The target is the bacterial mRNA interferase YafQ.

Target sequence: MKYTVKPTSKFQKDLKRIQKRGYDMRLMTDIIKKLANGEILPPKNRDHNLSGNYSNCRECHIAPDWLLIYEVYEDELFLYLTRTGSHSDLF

Starting minibinder sequence: SQERLREIRARMAELRDIRIAQGPLTDAQKQEGFELLLEFLSLSPGPTPAETRELFALWDVILAA

Predicted structure:
């Protein structure tokens, strides 16, 4: 992979919660693999920059009410997985 | 496959044992663990809920600071 993937502590808690909800984890894994390879996500994932408290982050939609918040550091080649979950989980 | 699920669990358990015996894992070992977790969650047929809970328990130890 192009990027080293680094999940945050909050992401780890988020991951357990969405797994218990029975979310299709293959959808998230596919998105993370694309991001870690430096691929541009297709339009359906609505990948975009965030502002405010998440000003260094991007957000994409794994599914309609399932978000992934992540950060890319091009110099270090790091992909931080910041948060995941529904809109109400994260906002 | 069921064989691949068992291989992933076995390797994660080895990483856990290394963490316990030798202290915090290197970044490369942590990345191996996360890549195994991603593969585990993506397999078809997938893991049972019990297998998933067990793997997350291993993962928690692997990432402990």
């Amino acid at each position: 992979m192009k990027y080293t993937v680094k999940p945050t502590s909050k992401f780890q808690k988020d991951l357990k919660r969405i797994q218990k909800r029975g979310y299709d984890m293959r959808l998230m894994t596919d998105i993370i693999k694309k991001l870690a390879n430096g691929e541009i996500l297709p339009p359906k994932n609505r990948d975009h920059n965030l502002s405010g408290n998440y000003s260094n982050c991007r957000e994409c939609h794994i599914a309609p009410d399932w978000l992934l918040i992540y950060e890319v550091y091009e110099d270090e080649l790091f992909l931080y997985l910041t948060r995941t979950g529904s809109h109400s989980d994260l906002f | 496959s069921q064989e691949r699920l068992r291989e992933i669990r076995a390797r994660m358990a080895e990483l856990r044992d290394i963490r316990i015996a030798q202290g915090p894992l290197t970044d490369a070992q942590k990345q191996e663990g996360f890549e195994l977790l991603l593969e585990f969650l993506s397999l078809s047929p997938g893991p049972t809920p019990a297998e998933t809970r067990e793997l997350f328990a291993l993962w928690d130890v692997i990432l402990a600071a």

All structures and binding outcomes here are predictions drawn from a modeled interface, not measurements.

## Step 1: Glu35Met

Q: What does Glu35Met, in the binder's helix 2, do to the starting design?

A: Computed binding goes up sharply, making this variant the incumbent, the best design so far. Glutamate only grazes target Met1, whereas methionine rests against Met1 and Lys33, suggesting that this patch suits a flexible nonpolar chain. Binder Gln31 and Ser42 also gain hydrogen bonds to the target backbone.

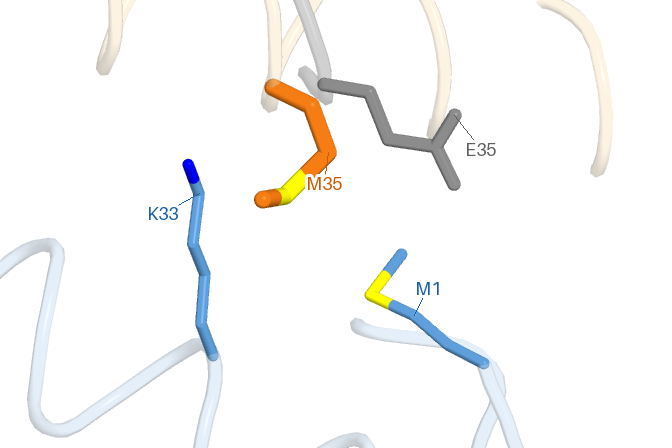
Glu35Met, with the old side chain gray, the new one orange, and target Met1 and Lys33 blue. Throughout, dashed lines are the polar contacts of just the one model drawn; only those that persist from model to model count as bonds in the text.

## Step 2: Phe56Leu and Asp60Gly

Q: How do Phe56Leu and Asp60Gly, both in helix 3, fare?

A: Predicted affinity falls, so the incumbent stays. Position 56 loses its packing against target Leu15, Lys16 and Gln19, and glycine cannot keep the salt bridge to Lys16. Binder Trp59 also loses its hydrogen bond to target Gln12. Either shortened residue could be responsible.

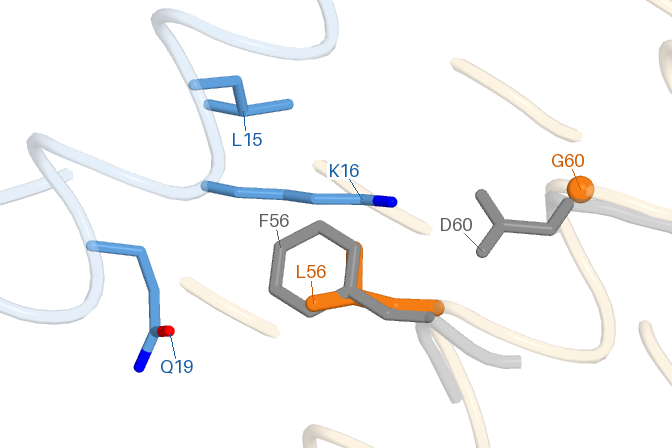
Phe56Leu and Asp60Gly beside target Leu15, Lys16 and Gln19.

## Step 3: Leu38Phe and Leu41Val

Q: What follows from Leu38Phe with Leu41Val in helix 2?

A: The pair is predicted to destabilize the complex and is dropped. Phenylalanine reaches beyond target Ile32 to Thr29 and Lys33, while valine keeps Met25 but trades Leu15 and Gln19 for Thr29. The binder shifts and loses its salt bridge to target Lys6, perhaps because the redistributed bulk seats the helix differently.

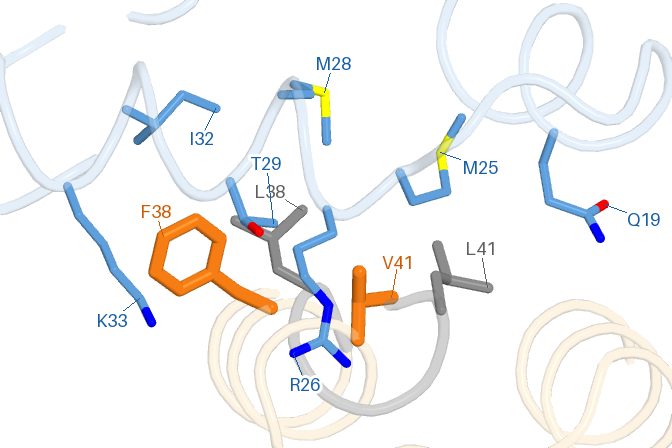
Leu38Phe and Leu41Val among target residues including Gln19, Met25, Thr29, Ile32 and Lys33.

## Step 4: Phe34Asn

Q: What is the effect of Phe34Asn in helix 2?

A: Computed binding drops steeply, and Phe34 stays. Its ring lies against target Val5, Pro7, Phe11 and Leu81. Asparagine touches Pro7 and hydrogen-bonds to the Val5 backbone, but that apparently cannot repay leaving a hydrophobic patch uncovered. The salt bridge to target Lys6 disappears too.

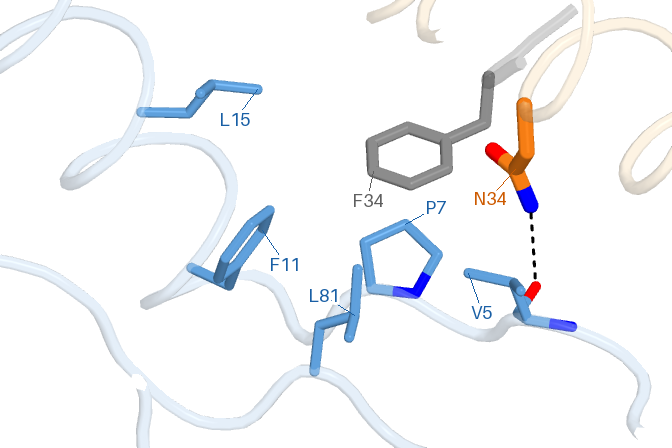
Phe34Asn with target Val5, Pro7, Phe11, Leu15 and Leu81.

## Step 5: Phe34Ile and Phe56His

Q: And Phe34Ile in helix 2 with Phe56His in helix 3?

A: Together they are predicted to be severely damaging and are discarded. The two phenylalanines cover separate target patches, around Phe11 and Lys16. The variant cannot be placed reliably on the target, so there are no new contacts to show which change matters more.

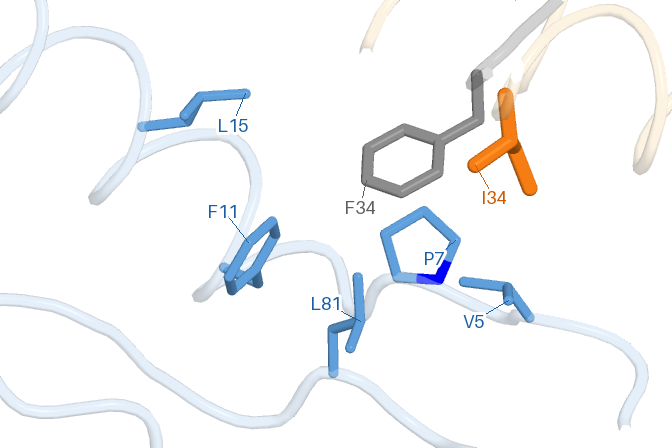
Phe34Ile with target Val5, Pro7, Phe11, Leu15 and Leu81.

## Step 6: Gln31Ser and Ala65Gln

Q: What happens with Gln31Ser in helix 2 and Ala65Gln at the binder's tail?

A: Predicted affinity rises, and both changes enter the incumbent. Serine gives up target Met1 but keeps Thr4, Val5 and the hydrogen bond to the Val5 backbone. Binder Met35 exchanges target Lys33 for Val5 and Ile32. Position 65 makes no lasting contact either way, so closer seating around the small serine is plausible, though the changes are not tested apart.

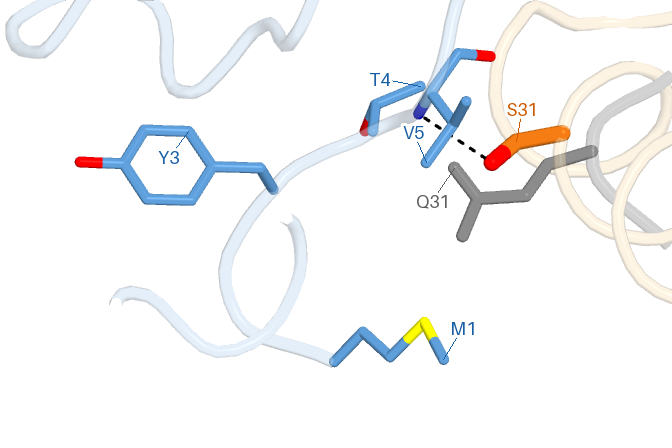
Gln31Ser next to target Met1, Tyr3, Thr4 and Val5.

## Step 7: Ala50Glu

Q: How does the complex respond to Ala50Glu in helix 3?

A: Computed binding holds about level, and the incumbent stands. Neither side chain engages the target steadily, so the added charge presumably has nothing to act on.

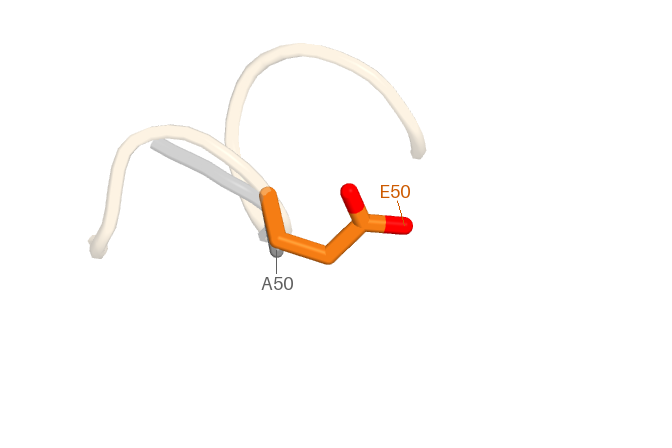
Ala50Glu, with no target residue near enough to draw.

## Step 8: Leu38Val

Q: What does Leu38Val do in helix 2?

A: It is predicted to be tolerated, but brings no gain and is not kept. Valine packs against target Met28 instead of Thr29 and Ile32, while its backbone still hydrogen-bonds to Thr29. Binder Ser42 swaps its hydrogen bonds to target Met25 and Thr29 for packing. These exchanges seem to balance.

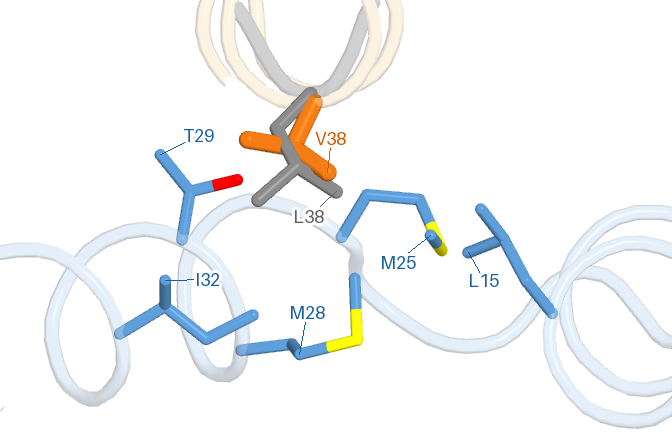
Leu38Val among target Leu15, Met25, Met28, Thr29 and Ile32.

## Step 9: Leu38Phe and Leu63Tyr

Q: What comes of Leu38Phe in helix 2 with Leu63Tyr in helix 3?

A: Predicted affinity falls a long way, so both leucines remain. Phe38 adds target Phe11, Leu15, Met25, Met28 and Leu81 to its neighbors, and Tyr63 lies against target Pro7 and Gln12, where leucine only skims Gln12. These richer contacts do not explain the loss, although crowding is possible.

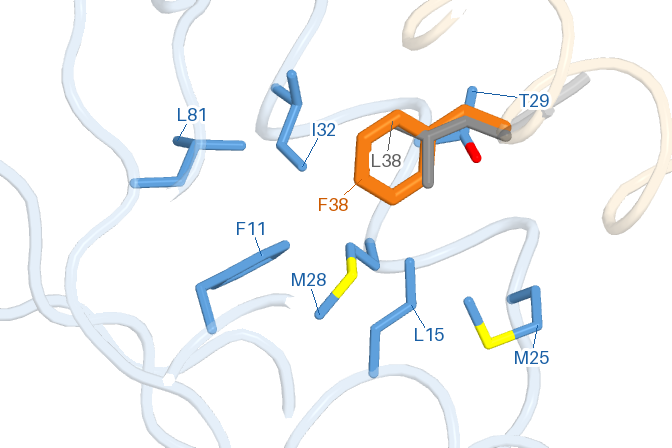
Leu38Phe among target Phe11, Leu15, Met25, Met28, Thr29, Ile32 and Leu81.

## Step 10: Asp27Ala

Q: Where does Asp27Ala, in helix 2, leave the design?

A: Predicted affinity is essentially unchanged, and the incumbent keeps Asp27. Alanine forfeits the salt bridge to target Lys6 and merely brushes Thr4 and Lys6. The bridge may contribute little overall, as is common when water competes for both charges.

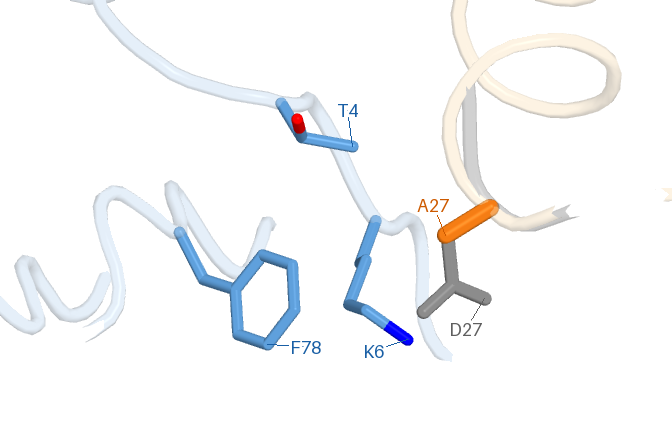
Asp27Ala near target Thr4, Lys6 and Phe78.

## Step 11: Phe34Tyr and Leu37Lys

Q: How do Phe34Tyr and Leu37Lys act together in helix 2?

A: They are predicted to destabilize the complex greatly, and neither is adopted. Tyrosine retains target Pro7, Phe11 and Leu81 but loses Val5. Lysine, like leucine, hardly reaches target Leu15. Helix 3 also loses contacts with target Lys16 and Gln19. Bringing a hydroxyl or a charge near nonpolar surface may be the cost.

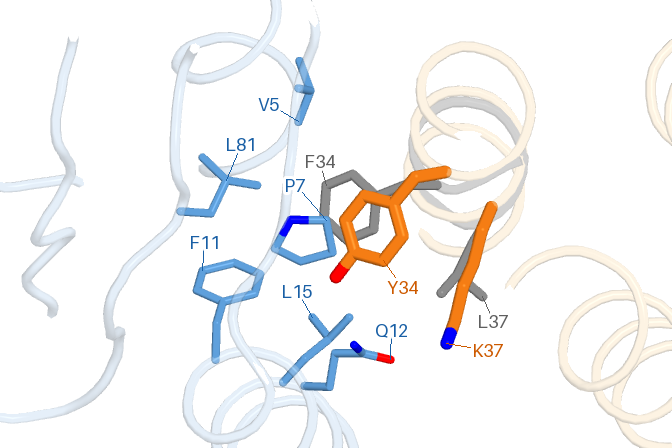
Phe34Tyr and Leu37Lys with target Val5, Pro7, Phe11, Gln12, Leu15 and Leu81.

## Step 12: Met35Thr and Asp60Arg

Q: What about Met35Thr in helix 2 with Asp60Arg in helix 3?

A: Computed binding goes down, leaving the incumbent in place. Threonine loses methionine's packing against target Val5 and Ile32 and scarcely meets Met1. Arginine replaces the salt bridge to target Lys16 with a nearby positive charge. Lost packing and repulsion could both contribute.

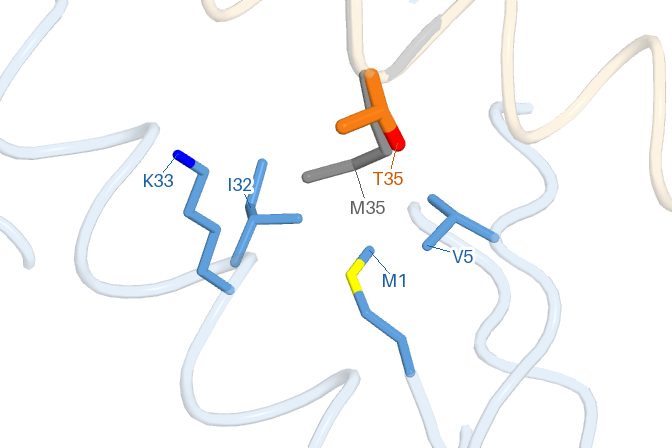
Met35Thr beside target Met1, Val5, Ile32 and Lys33.

## Step 13: Leu37Phe

Q: How does Leu37Phe, in helix 2, compare with the incumbent?

A: The change is predicted to be damaging and is set aside. The ring settles against target Leu15, which leucine only grazes, and binder Trp59 gains contact with target Pro7. The contacts offer no clear reason for the decline.

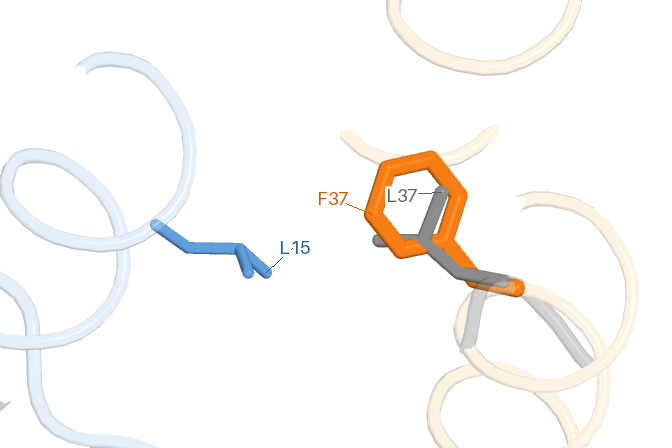
Leu37Phe next to target Leu15.

## Step 14: Glu39Asp and Leu63Lys

Q: What results from Glu39Asp in helix 2 and Leu63Lys in helix 3?

A: The pair is predicted to be advantageous, giving a new incumbent. Aspartate forms a salt bridge with target Lys33, where glutamate has no stable partner, and lysine turns a glancing contact with target Gln12 into a hydrogen bond. Binder Phe34 and Leu41 also gain target Leu15. Together these gains apparently outweigh losses that include binder Asp60's bridge to target Lys16.

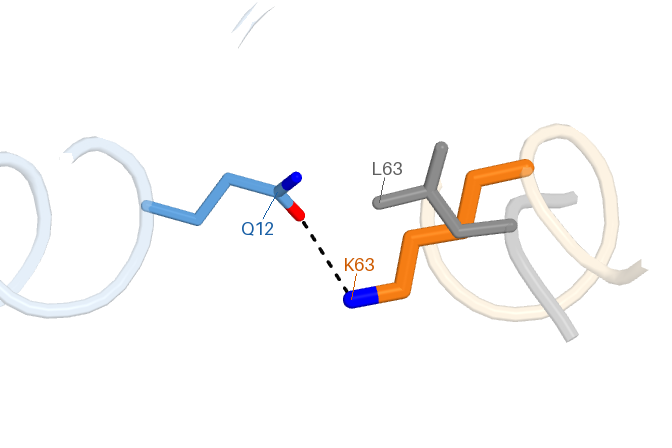
Leu63Lys next to target Gln12.

## Step 15: Ser31Lys

Q: What does Ser31Lys do in helix 2?

A: Predicted affinity falls sharply, so serine stays. Lysine contacts target Met1 and the Tyr3 backbone, abandoning Thr4 and the hydrogen bond to Val5. Binder Phe34, Met35 and Trp59 lose packing as well, suggesting that this long, charged chain disturbs the wider fit.

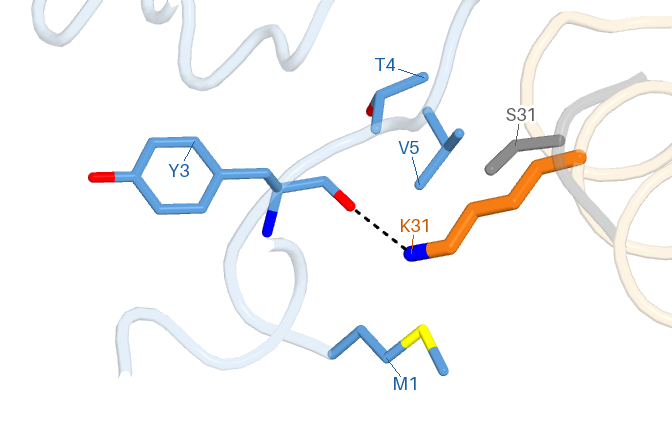
Ser31Lys next to target Met1, Tyr3, Thr4 and Val5.

## Step 16: Asp39Gln and Leu41Asn

Q: How do Asp39Gln and Leu41Asn, both in helix 2, turn out?

A: Computed binding goes down, and the incumbent is retained. Neutral glutamine cannot keep the salt bridge to target Lys33, while asparagine holds on to target Met25 but lets go of Leu15 and Gln19. Either loss might account for the result.

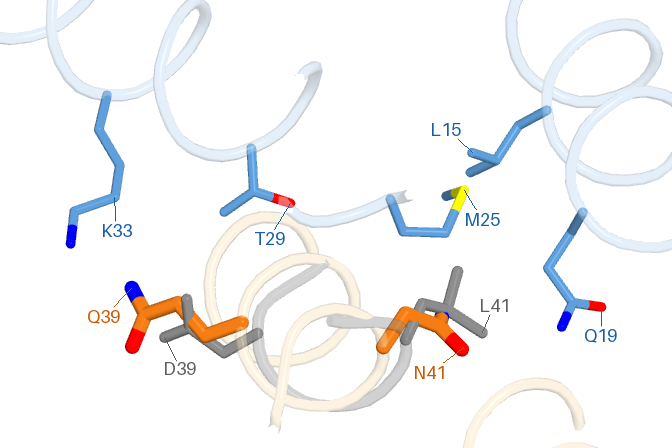
Leu41Asn and Asp39Gln with target Leu15, Gln19, Met25, Thr29 and Lys33.

## Step 17: Ser42Asp and Trp59Tyr

Q: What follows from Ser42Asp in helix 2 with Trp59Tyr in helix 3?

A: This combination is predicted to destabilize the complex and is not carried forward. Aspartate loses serine's hydrogen bonds to target Thr29 and the Met25 backbone, and sits near the target's negative Asp30. Tyrosine still touches target Gln12 but lacks tryptophan's hydrogen bond to it. Both sites may share the cost.

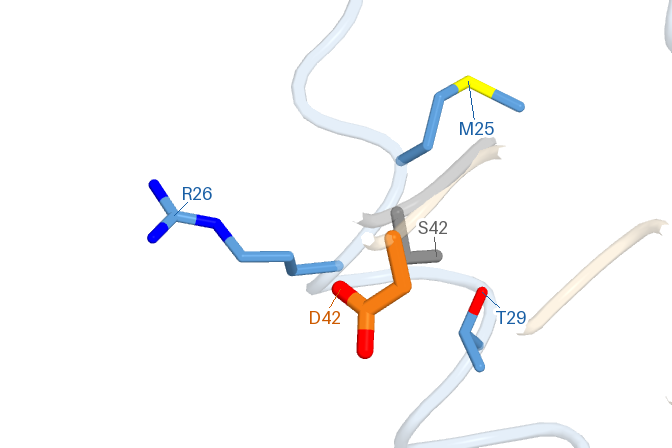
Ser42Asp beside target Met25, Arg26 and Thr29.

## Step 18: Ala28His and Phe34Leu

Q: What is the effect of Ala28His with Phe34Leu in helix 2?

A: Computed binding stays about the same, and the incumbent remains. Histidine, like alanine, only skims target Thr4. Leucine keeps target Val5 and Pro7 but loses Phe11, Leu15 and Leu81, while binder Leu38 regains a backbone hydrogen bond to target Thr29. A ring at position 34 thus seems dispensable, at least in this pairing.

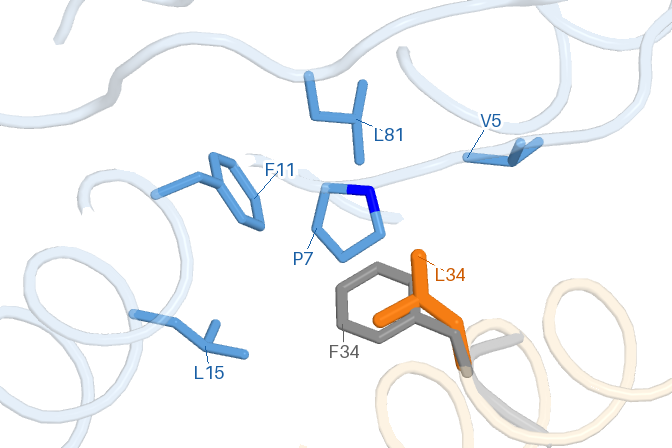
Phe34Leu with target Val5, Pro7, Phe11, Leu15 and Leu81.

## What YafQ wants from a binder

The best design is the incumbent from step 14. It carries Gln31Ser, Glu35Met, Glu39Asp, Leu63Lys and Ala65Gln, with a confidently modeled interface and predicted binding far above the start.

Final sequence: SQERLREIRARMAELRDIRIAQGPLTDAQKSEGFMLLLDFLSLSPGPTPAETRELFALWDVIKAQ

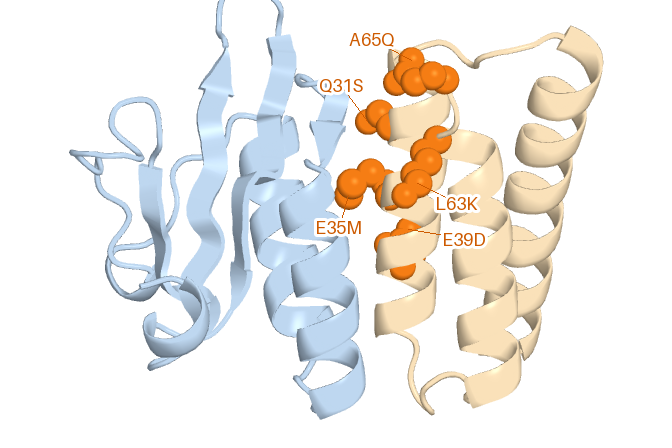
The final complex, with the target pale blue, the binder pale orange, and side chains that differ from the start as orange spheres.

The predictions favor a nonpolar face on binder helix 2: phenylalanine, or possibly leucine, at 34 against target Val5 and Pro7, methionine at 35, leucine or valine at 38, and probably leucine at 41. At either end, they favor serines at 31 and 42 that hydrogen-bond to the target backbone. Paired changes also support binder Asp39 opposite target Lys33 and, on helix 3, Phe56 against target Leu15 and Lys16, with binder Trp59 and Lys63 bonding to target Gln12. Binder positions 27 and 50 appear to matter little.

In the binder, the predictions argue against asparagine at 34, lysine at 31 and phenylalanine at 37. With less certainty, because they come only in pairs, they also disfavor tyrosine or isoleucine at 34, phenylalanine at 38, and like charges facing target Lys16 or Asp30. Extra contacts alone do not ensure higher computed affinity.